Mutating a minibinder against a polymerase beta nucleotidyltransferase domain

The target was a polymerase beta nucleotidyltransferase domain-containing protein from Gammaproteobacteria.

Target sequence: MNDPIINGLISLAQKDNDIAALWLYGSRAKGNFSAESDYDLAVLFNNRIADKLDSRLRPELLAIDWRSSFQNRKLELSILDVNQVMIPLAFNAINGKLLYSNDKGLRMCAEAIICSKAELDFKHNNL

Starting binder sequence: SELIAKLMELLMMLIRYAAKTDDPAMRAFVILISDIVERKMRRGNDAELMNAIDFLLEILDDPDGWADKFRKKMEKRKEKKESS

All structures and outcomes here were computed by a model, and none was tested in the laboratory.

The first mutant, R43M/F55L, changed the binder's second and third helices. Neither Arg43 nor Phe55 had assignable contacts, because the starting design could not be placed reliably on the target. Predicted binding was weaker. The placement remained uncertain, leaving no structural explanation, and the starting design stayed as the current lead.

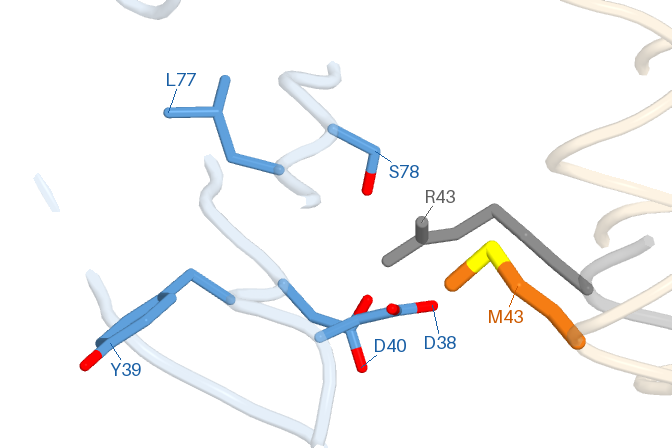
R43M near target Asp38, Asp40 and Ser78, with the old side chain in gray, the new one in orange and target residues in blue. Dashes in these pictures mark polar contacts in a single prediction; some don't hold up in repeat predictions, and the text doesn't count them.

A47Y/N51M replaced two third-helix residues, likewise without defined partners. Predicted binding was stronger, and this became the current lead. The binder now had a definite pose, with Tyr47 against target Met86 and Pro88, and Met51 against target Val85 and Met86. Larger hydrophobic side chains probably gave it a foothold on this nonpolar patch, though their shares could not be separated.

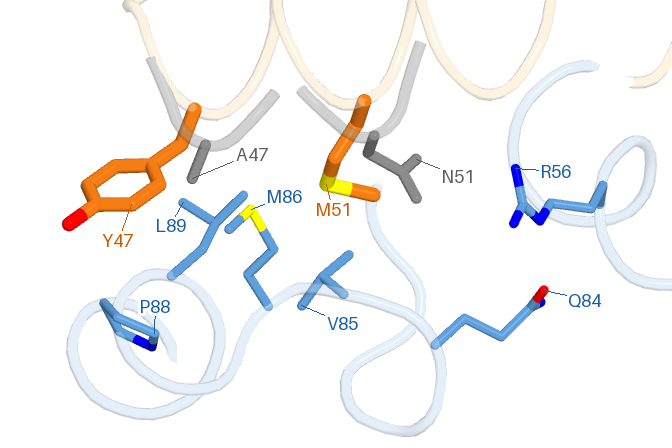
A47Y and N51M with target Val85, Met86, Pro88 and Leu89.

Y47N/K69S altered that tyrosine along with Lys69, a fourth-helix residue that formed a salt bridge with target Asp51 and lay against target Leu53. The mutant had weaker predicted binding and could no longer be positioned with confidence. A small polar asparagine would cover the target's methionine and proline poorly, although the lysine's loss might also have mattered.

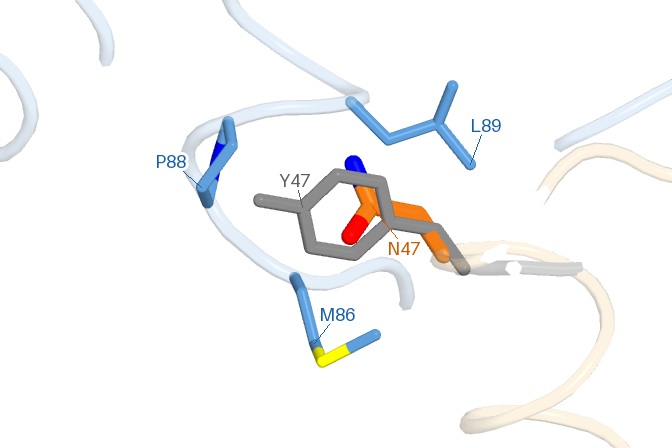
Y47N beside target Met86, Pro88 and Leu89.

N45D changed a binder loop residue that only grazed target Leu89. Predicted binding came out stronger, and the mutation was kept. Asp45 made the same marginal contact, so the interface did not explain the gain.

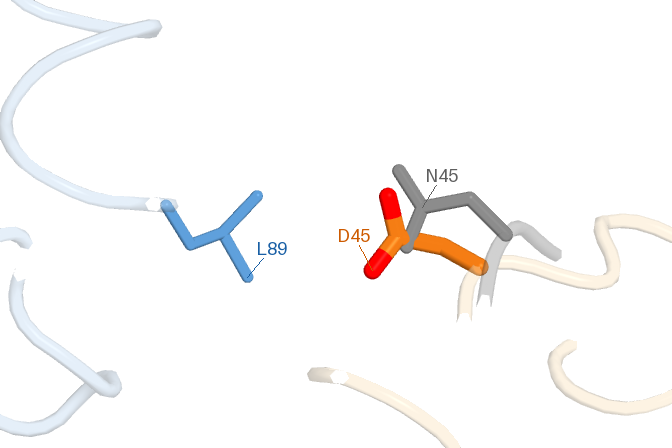
N45D near target Leu89.

In the binder's second helix, I36G removed a side chain that rested on target Glu60. Predicted binding was much weaker, and the pose became unreliable. Glycine offers no side chain for packing and tends to destabilize helices, and either effect could have been responsible.

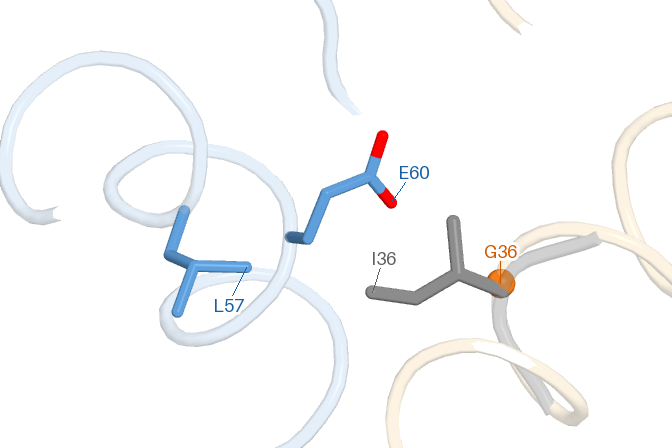
I36G, overlaid on the earlier design's pose, with target Leu57 and Glu60.

W66Y exchanged one aromatic for another in the fourth helix, where Trp66 leaned on target Leu53. With stronger predicted binding, this mutant became the current lead. Tyr66 kept the contact, and the binder's Phe55 now reached Leu53 too. The smaller ring may have let the two aromatics settle around the leucine together.

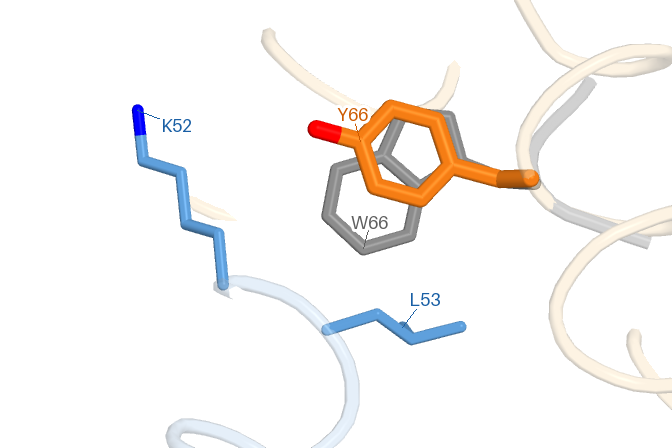
W66Y with target Lys52 and Leu53.

E38Y/K69S paired a mutation at the binder's Glu38, which had no consistent partner, with another at Lys69, still engaged with target Asp51 and Leu53. Predicted binding was stronger, and both were carried forward. Tyr38 found no partner and Ser69 only brushed the lysine's, but the binder's Arg42 gained salt bridges to target Asp38 and Glu76. Removing a nearby negative charge may have freed that arginine. Since Ser69 was tolerated here, Y47N looked the likelier cause of the earlier lost pose.

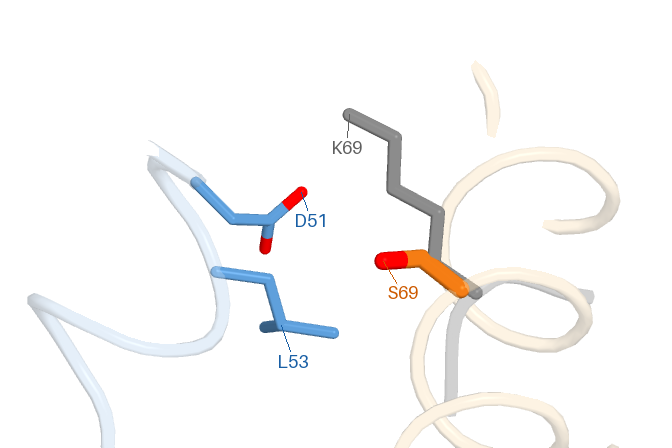
K69S beside target Asp51 and Leu53.

I33T/E58H/R77L touched three binder helices. Glu58 formed a salt bridge with target Lys52, while Ile33 and Arg77 only skimmed target Leu57 and Asp65, respectively. Predicted binding was weaker. None of the new residues held a contact, and the binder's Phe55 left target Leu57, although its Met51 gained a backbone hydrogen bond to target Arg56. The broken salt bridge was one plausible cause among several.

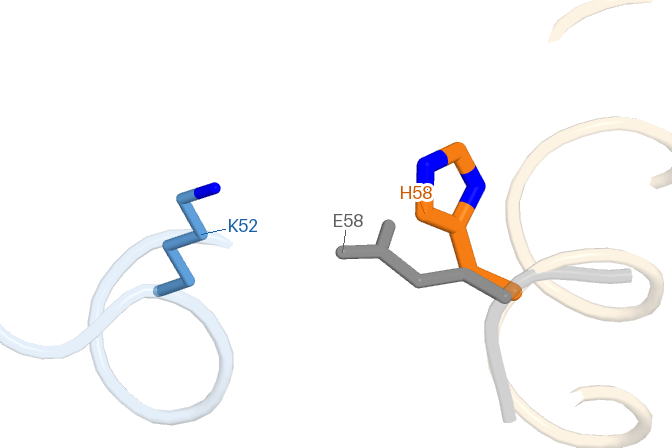
E58H near target Lys52.

Next came D35Y/R43K/K73L. The binder's Asp35 had no regular partner, Arg43 paired with target Asp38 and Asp40 and hydrogen-bonded to Ser78, and Lys73 bridged to target Asp54 while lying on Leu61. The combination gave stronger predicted binding and became the current lead.

Tyr35 now packed against target Ile64, Lys43 kept target Asp40 and Ser78 and added a hydrogen bond to Tyr25, and Leu73 rested on target Asp54, whose charge was taken up by the binder's Lys76. The binder's Arg39 also traded an unfavorable approach to target Arg67 for a hydrogen bond to the backbone of target Leu77. Both added packing and better-placed charges probably helped, but no single mutation could be credited.

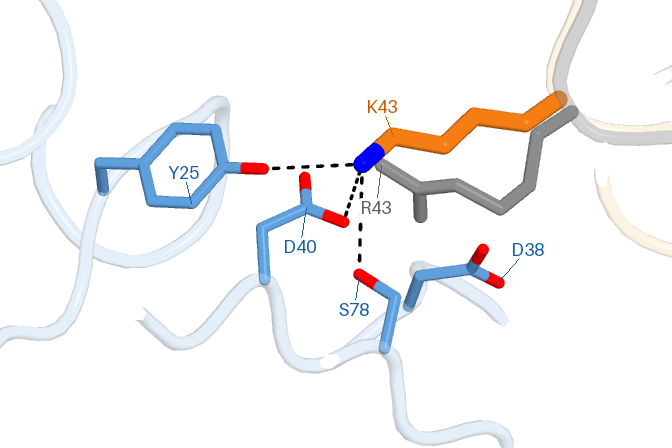
R43K among target Tyr25, Asp38, Asp40 and Ser78.

Y35I/E48S/F55Y changed three packing residues: Tyr35 lay on target Ile64, Glu48 on target Leu80 and Leu89, and Phe55 on target Leu53, Arg56 and Leu57. Predicted binding was far weaker. Ile35 lost its partner, Ser48 scarcely reached Leu89, and Tyr55 retained only Arg56. The binder's Arg39 and Lys43 also lost hydrogen bonds, and new salt bridges elsewhere did not compensate. The shorter side chains likely fell short of their patches, while a hydroxyl may have been unwelcome between the leucines.

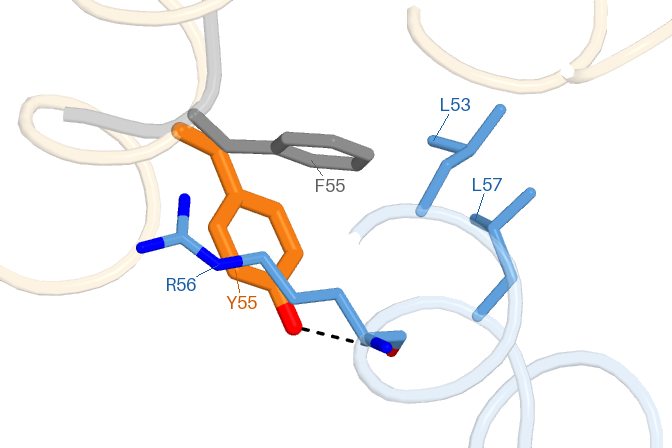
F55Y with target Leu53, Arg56 and Leu57.

In F29L/D62E, the binder's Phe29 had been touching target Leu53, and its loop residue Asp62 had no lasting contact. The result was weaker predicted binding. Leu29 still met Leu53 and Glu62 remained free, but farther away the binder's Arg42 lost its salt bridge to target Asp38, which paired with the binder's Lys43 instead. A smaller residue at 29 may have shifted the helix, though the local contacts showed no clear cause.

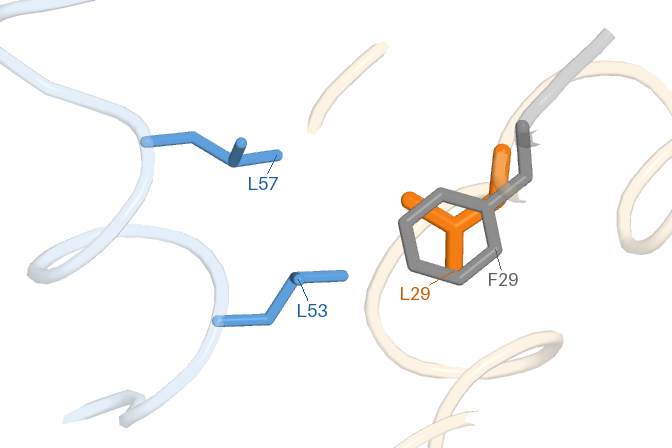
F29L with target Leu53 and Leu57.

R42I/E58Y replaced two charged binder residues, Arg42, paired with target Asp38 and Glu76, and Glu58, paired with target Lys52. Predicted binding was weaker than for the current lead. Ile42 made no persistent contact, Tyr58 merely lay against the lysine, and the binder's Lys43 lost its hydrogen bonds. Nonpolar packing seemed a poor substitute for complementary charge at one or both sites.

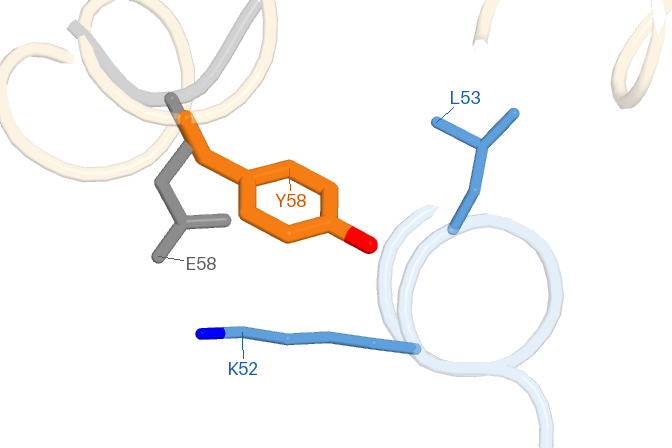
E58Y beside target Lys52 and Leu53.

D45E/L73F enlarged the binder's Asp45, at the fringe of target Leu89, and Leu73, which sat on target Asp54. This mutant's predicted binding was weaker. Glu45 stayed peripheral, and Phe73 added a contact with target Leu61, but the binder's Phe55 came away from target Leu57. The bulkier ring may have gained one contact at the expense of a more useful one.

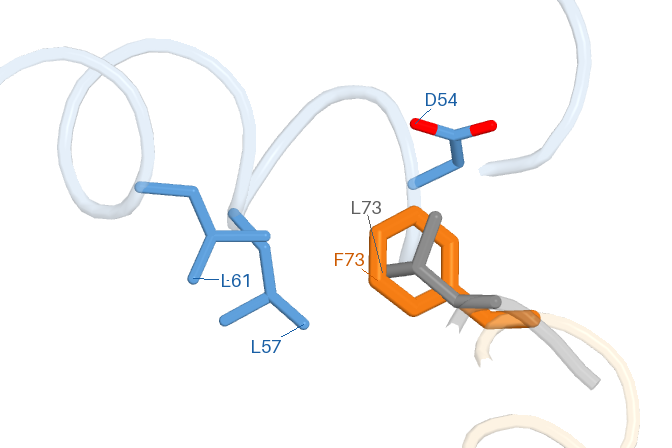
L73F with target Asp54, Leu57 and Leu61.

K43E/D45S reversed the charge of the binder's Lys43, which engaged target Tyr25, Asp40 and Ser78, and altered Asp45 at the edge of target Leu89. Predicted binding was weaker. Ser45 remained marginal, whereas Glu43 lost the lysine's partners and sat close to target Asp38 and Glu76. The binder's Arg42 also lost its salt bridge to Asp38. Repulsion within this acidic cluster was the likeliest explanation.

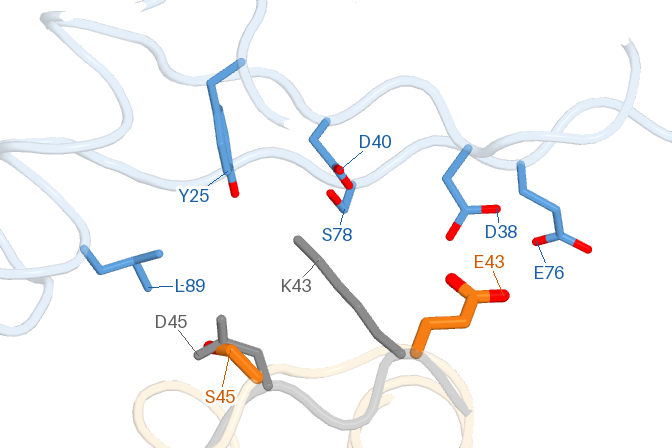
K43E and D45S with target Tyr25, Asp38, Asp40, Glu76, Ser78 and Leu89.

I36Q/R39K/Y47S involved the binder's Ile36, against target Glu60; Arg39, bound to target Glu76 and the Leu77 backbone; and Tyr47, spread over target Met86, Pro88 and Leu89. Predicted binding was much weaker. Gln36 kept its contact, but Lys39 held only the backbone hydrogen bond, Ser47 reached only Leu89, and the binder's Tyr35 left target Ile64. As with Y47N, uncovering the nonpolar patch probably hurt, here compounded by a lost salt bridge.

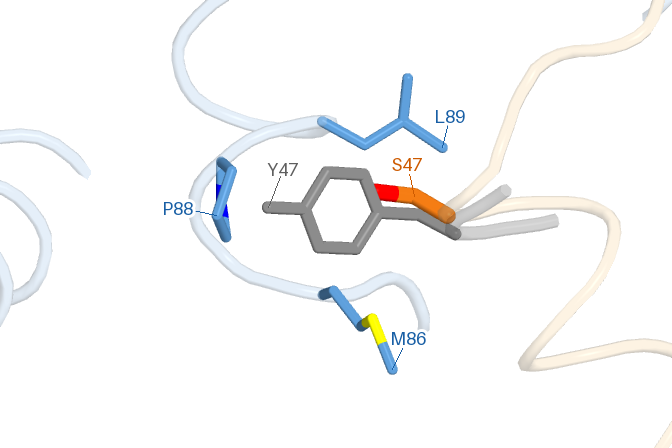
Y47S with target Met86, Pro88 and Leu89.

K40L changed only the binder's Lys40, the salt-bridge partner of target Glu60. Predicted binding proved far weaker. Leu40 had no stable contact, and the binder's Arg39 switched from target Glu76 to Glu60, while its Arg42 and Lys43 each lost a contact. The lysine apparently satisfied Glu60 and so left the neighboring basic residues free for their own partners.

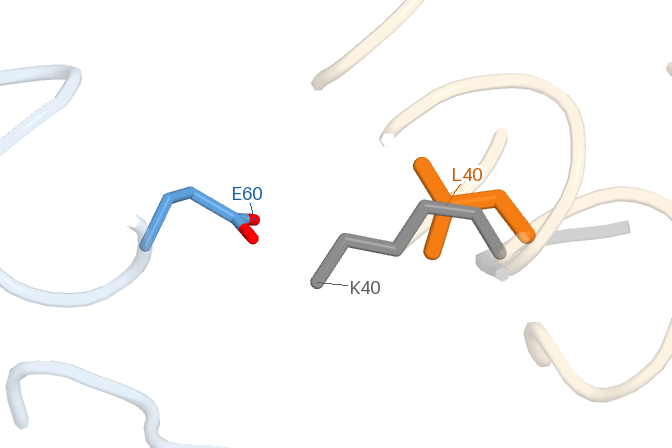
K40L near target Glu60.

M50Q/E58D altered the binder's Met50, which lay on target Met86, and shortened Glu58, opposite target Lys52. Predicted binding was essentially unchanged, and the current lead was retained. Gln50 lost the contact, while Asp58 preserved the salt bridge. This suggested that Met50 contributed little, and that charge mattered more than length at 58.

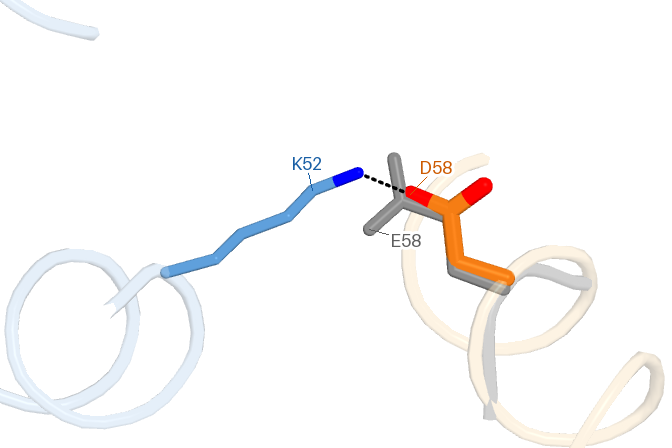
E58D beside target Lys52.

S69G removed the small binder side chain that now rested on target Leu53. Predicted binding stayed about the same, so the mutation was not adopted. Gly69 made only a glancing contact, and the binder's Glu58 gained a salt bridge to target Arg56. Either the serine added little or the new pairing offset its loss.

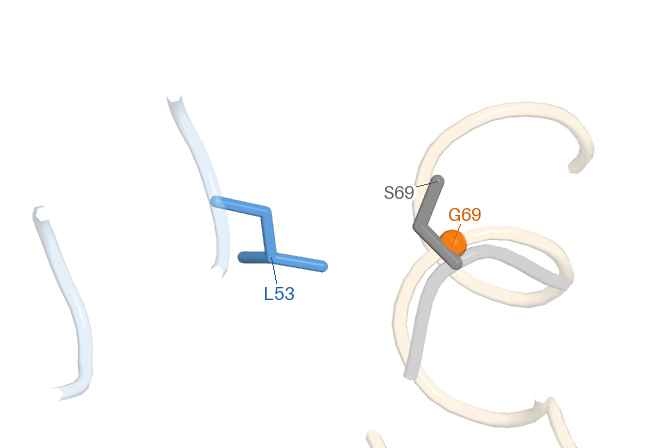
S69G near target Leu53.

K40Q/R42S/L73N put neutral polar residues in place of Lys40, paired with target Glu60; Arg42, paired with target Asp38 and Glu76; and Leu73, on target Asp54. Predicted binding was much weaker. Gln40 hardly reached Glu60 and Ser42 had no partner, although Asn73 kept its packing and added a hydrogen bond to target Asp51. Losing the positive charges probably dominated, in keeping with K40L.

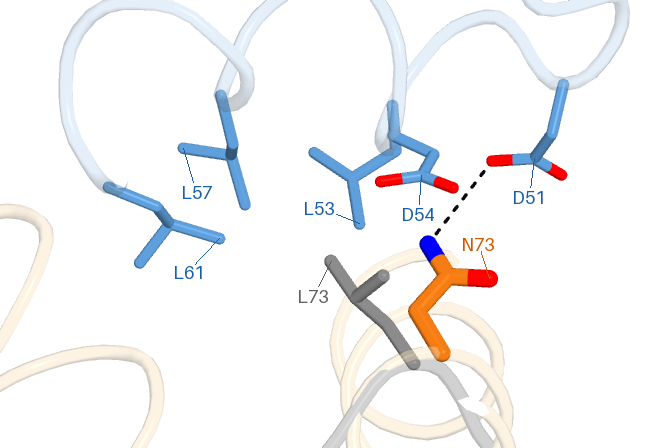
L73N among target Asp51, Leu53, Asp54, Leu57 and Leu61.

The best design overall was therefore the lead that emerged from D35Y/R43K/K73L, which also carried A47Y/N51M, N45D, W66Y and E38Y/K69S. Its modelled interface was confident, and its predicted binding was far stronger than that of the starting design.

Final binder sequence: SELIAKLMELLMMLIRYAAKTDDPAMRAFVILISYIVYRKMRKGDDYELMMAIDFLLEILDDPDGYADSFRKLMEKRKEKKESS

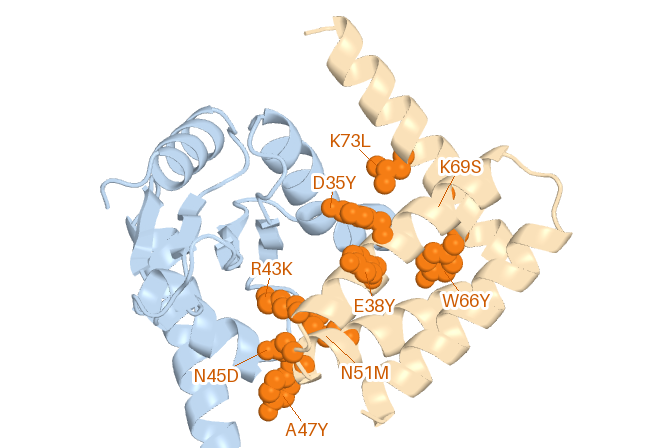
The final complex, with the target in pale blue, the binder in pale orange and the side chains that differ from the start as orange spheres.

The predictions favored a binder that covered two hydrophobic areas of this target. The patch of target Val85, Met86, Pro88 and Leu89 suited large side chains, tyrosine at binder position 47 and methionine at 51, with Glu48 reaching over to target Leu80. The target helix bearing Leu53, Leu57, Leu61 and Ile64 was met by the binder's Phe29, Leu32, Tyr35, Phe55, Tyr66 and Phe70, although Leu32 and Phe70 were never varied. Fit appeared to count for more than bulk, since tyrosine outperformed tryptophan at 66.

They also favored positive charge along the binder's second helix: above all Lys40 opposite target Glu60, next to the packing residue Ile36, and then Arg39, Arg42 and Lys43 facing target Asp38, Asp40 and Glu76. An acidic residue at 58 suited target Lys52, and the binder's Lys76 and Arg77 paired with target Asp54 and Asp65. Aspartate was preferred at binder position 45 for unclear reasons, while 50 and 69 seemed tolerant. The mutations to avoid, on these predictions, were glycine at 36, loss of the charge at 40 and, on less direct evidence from combined mutants, small polar residues at 47, an acid at 43 and uncharged residues at 42 or 58.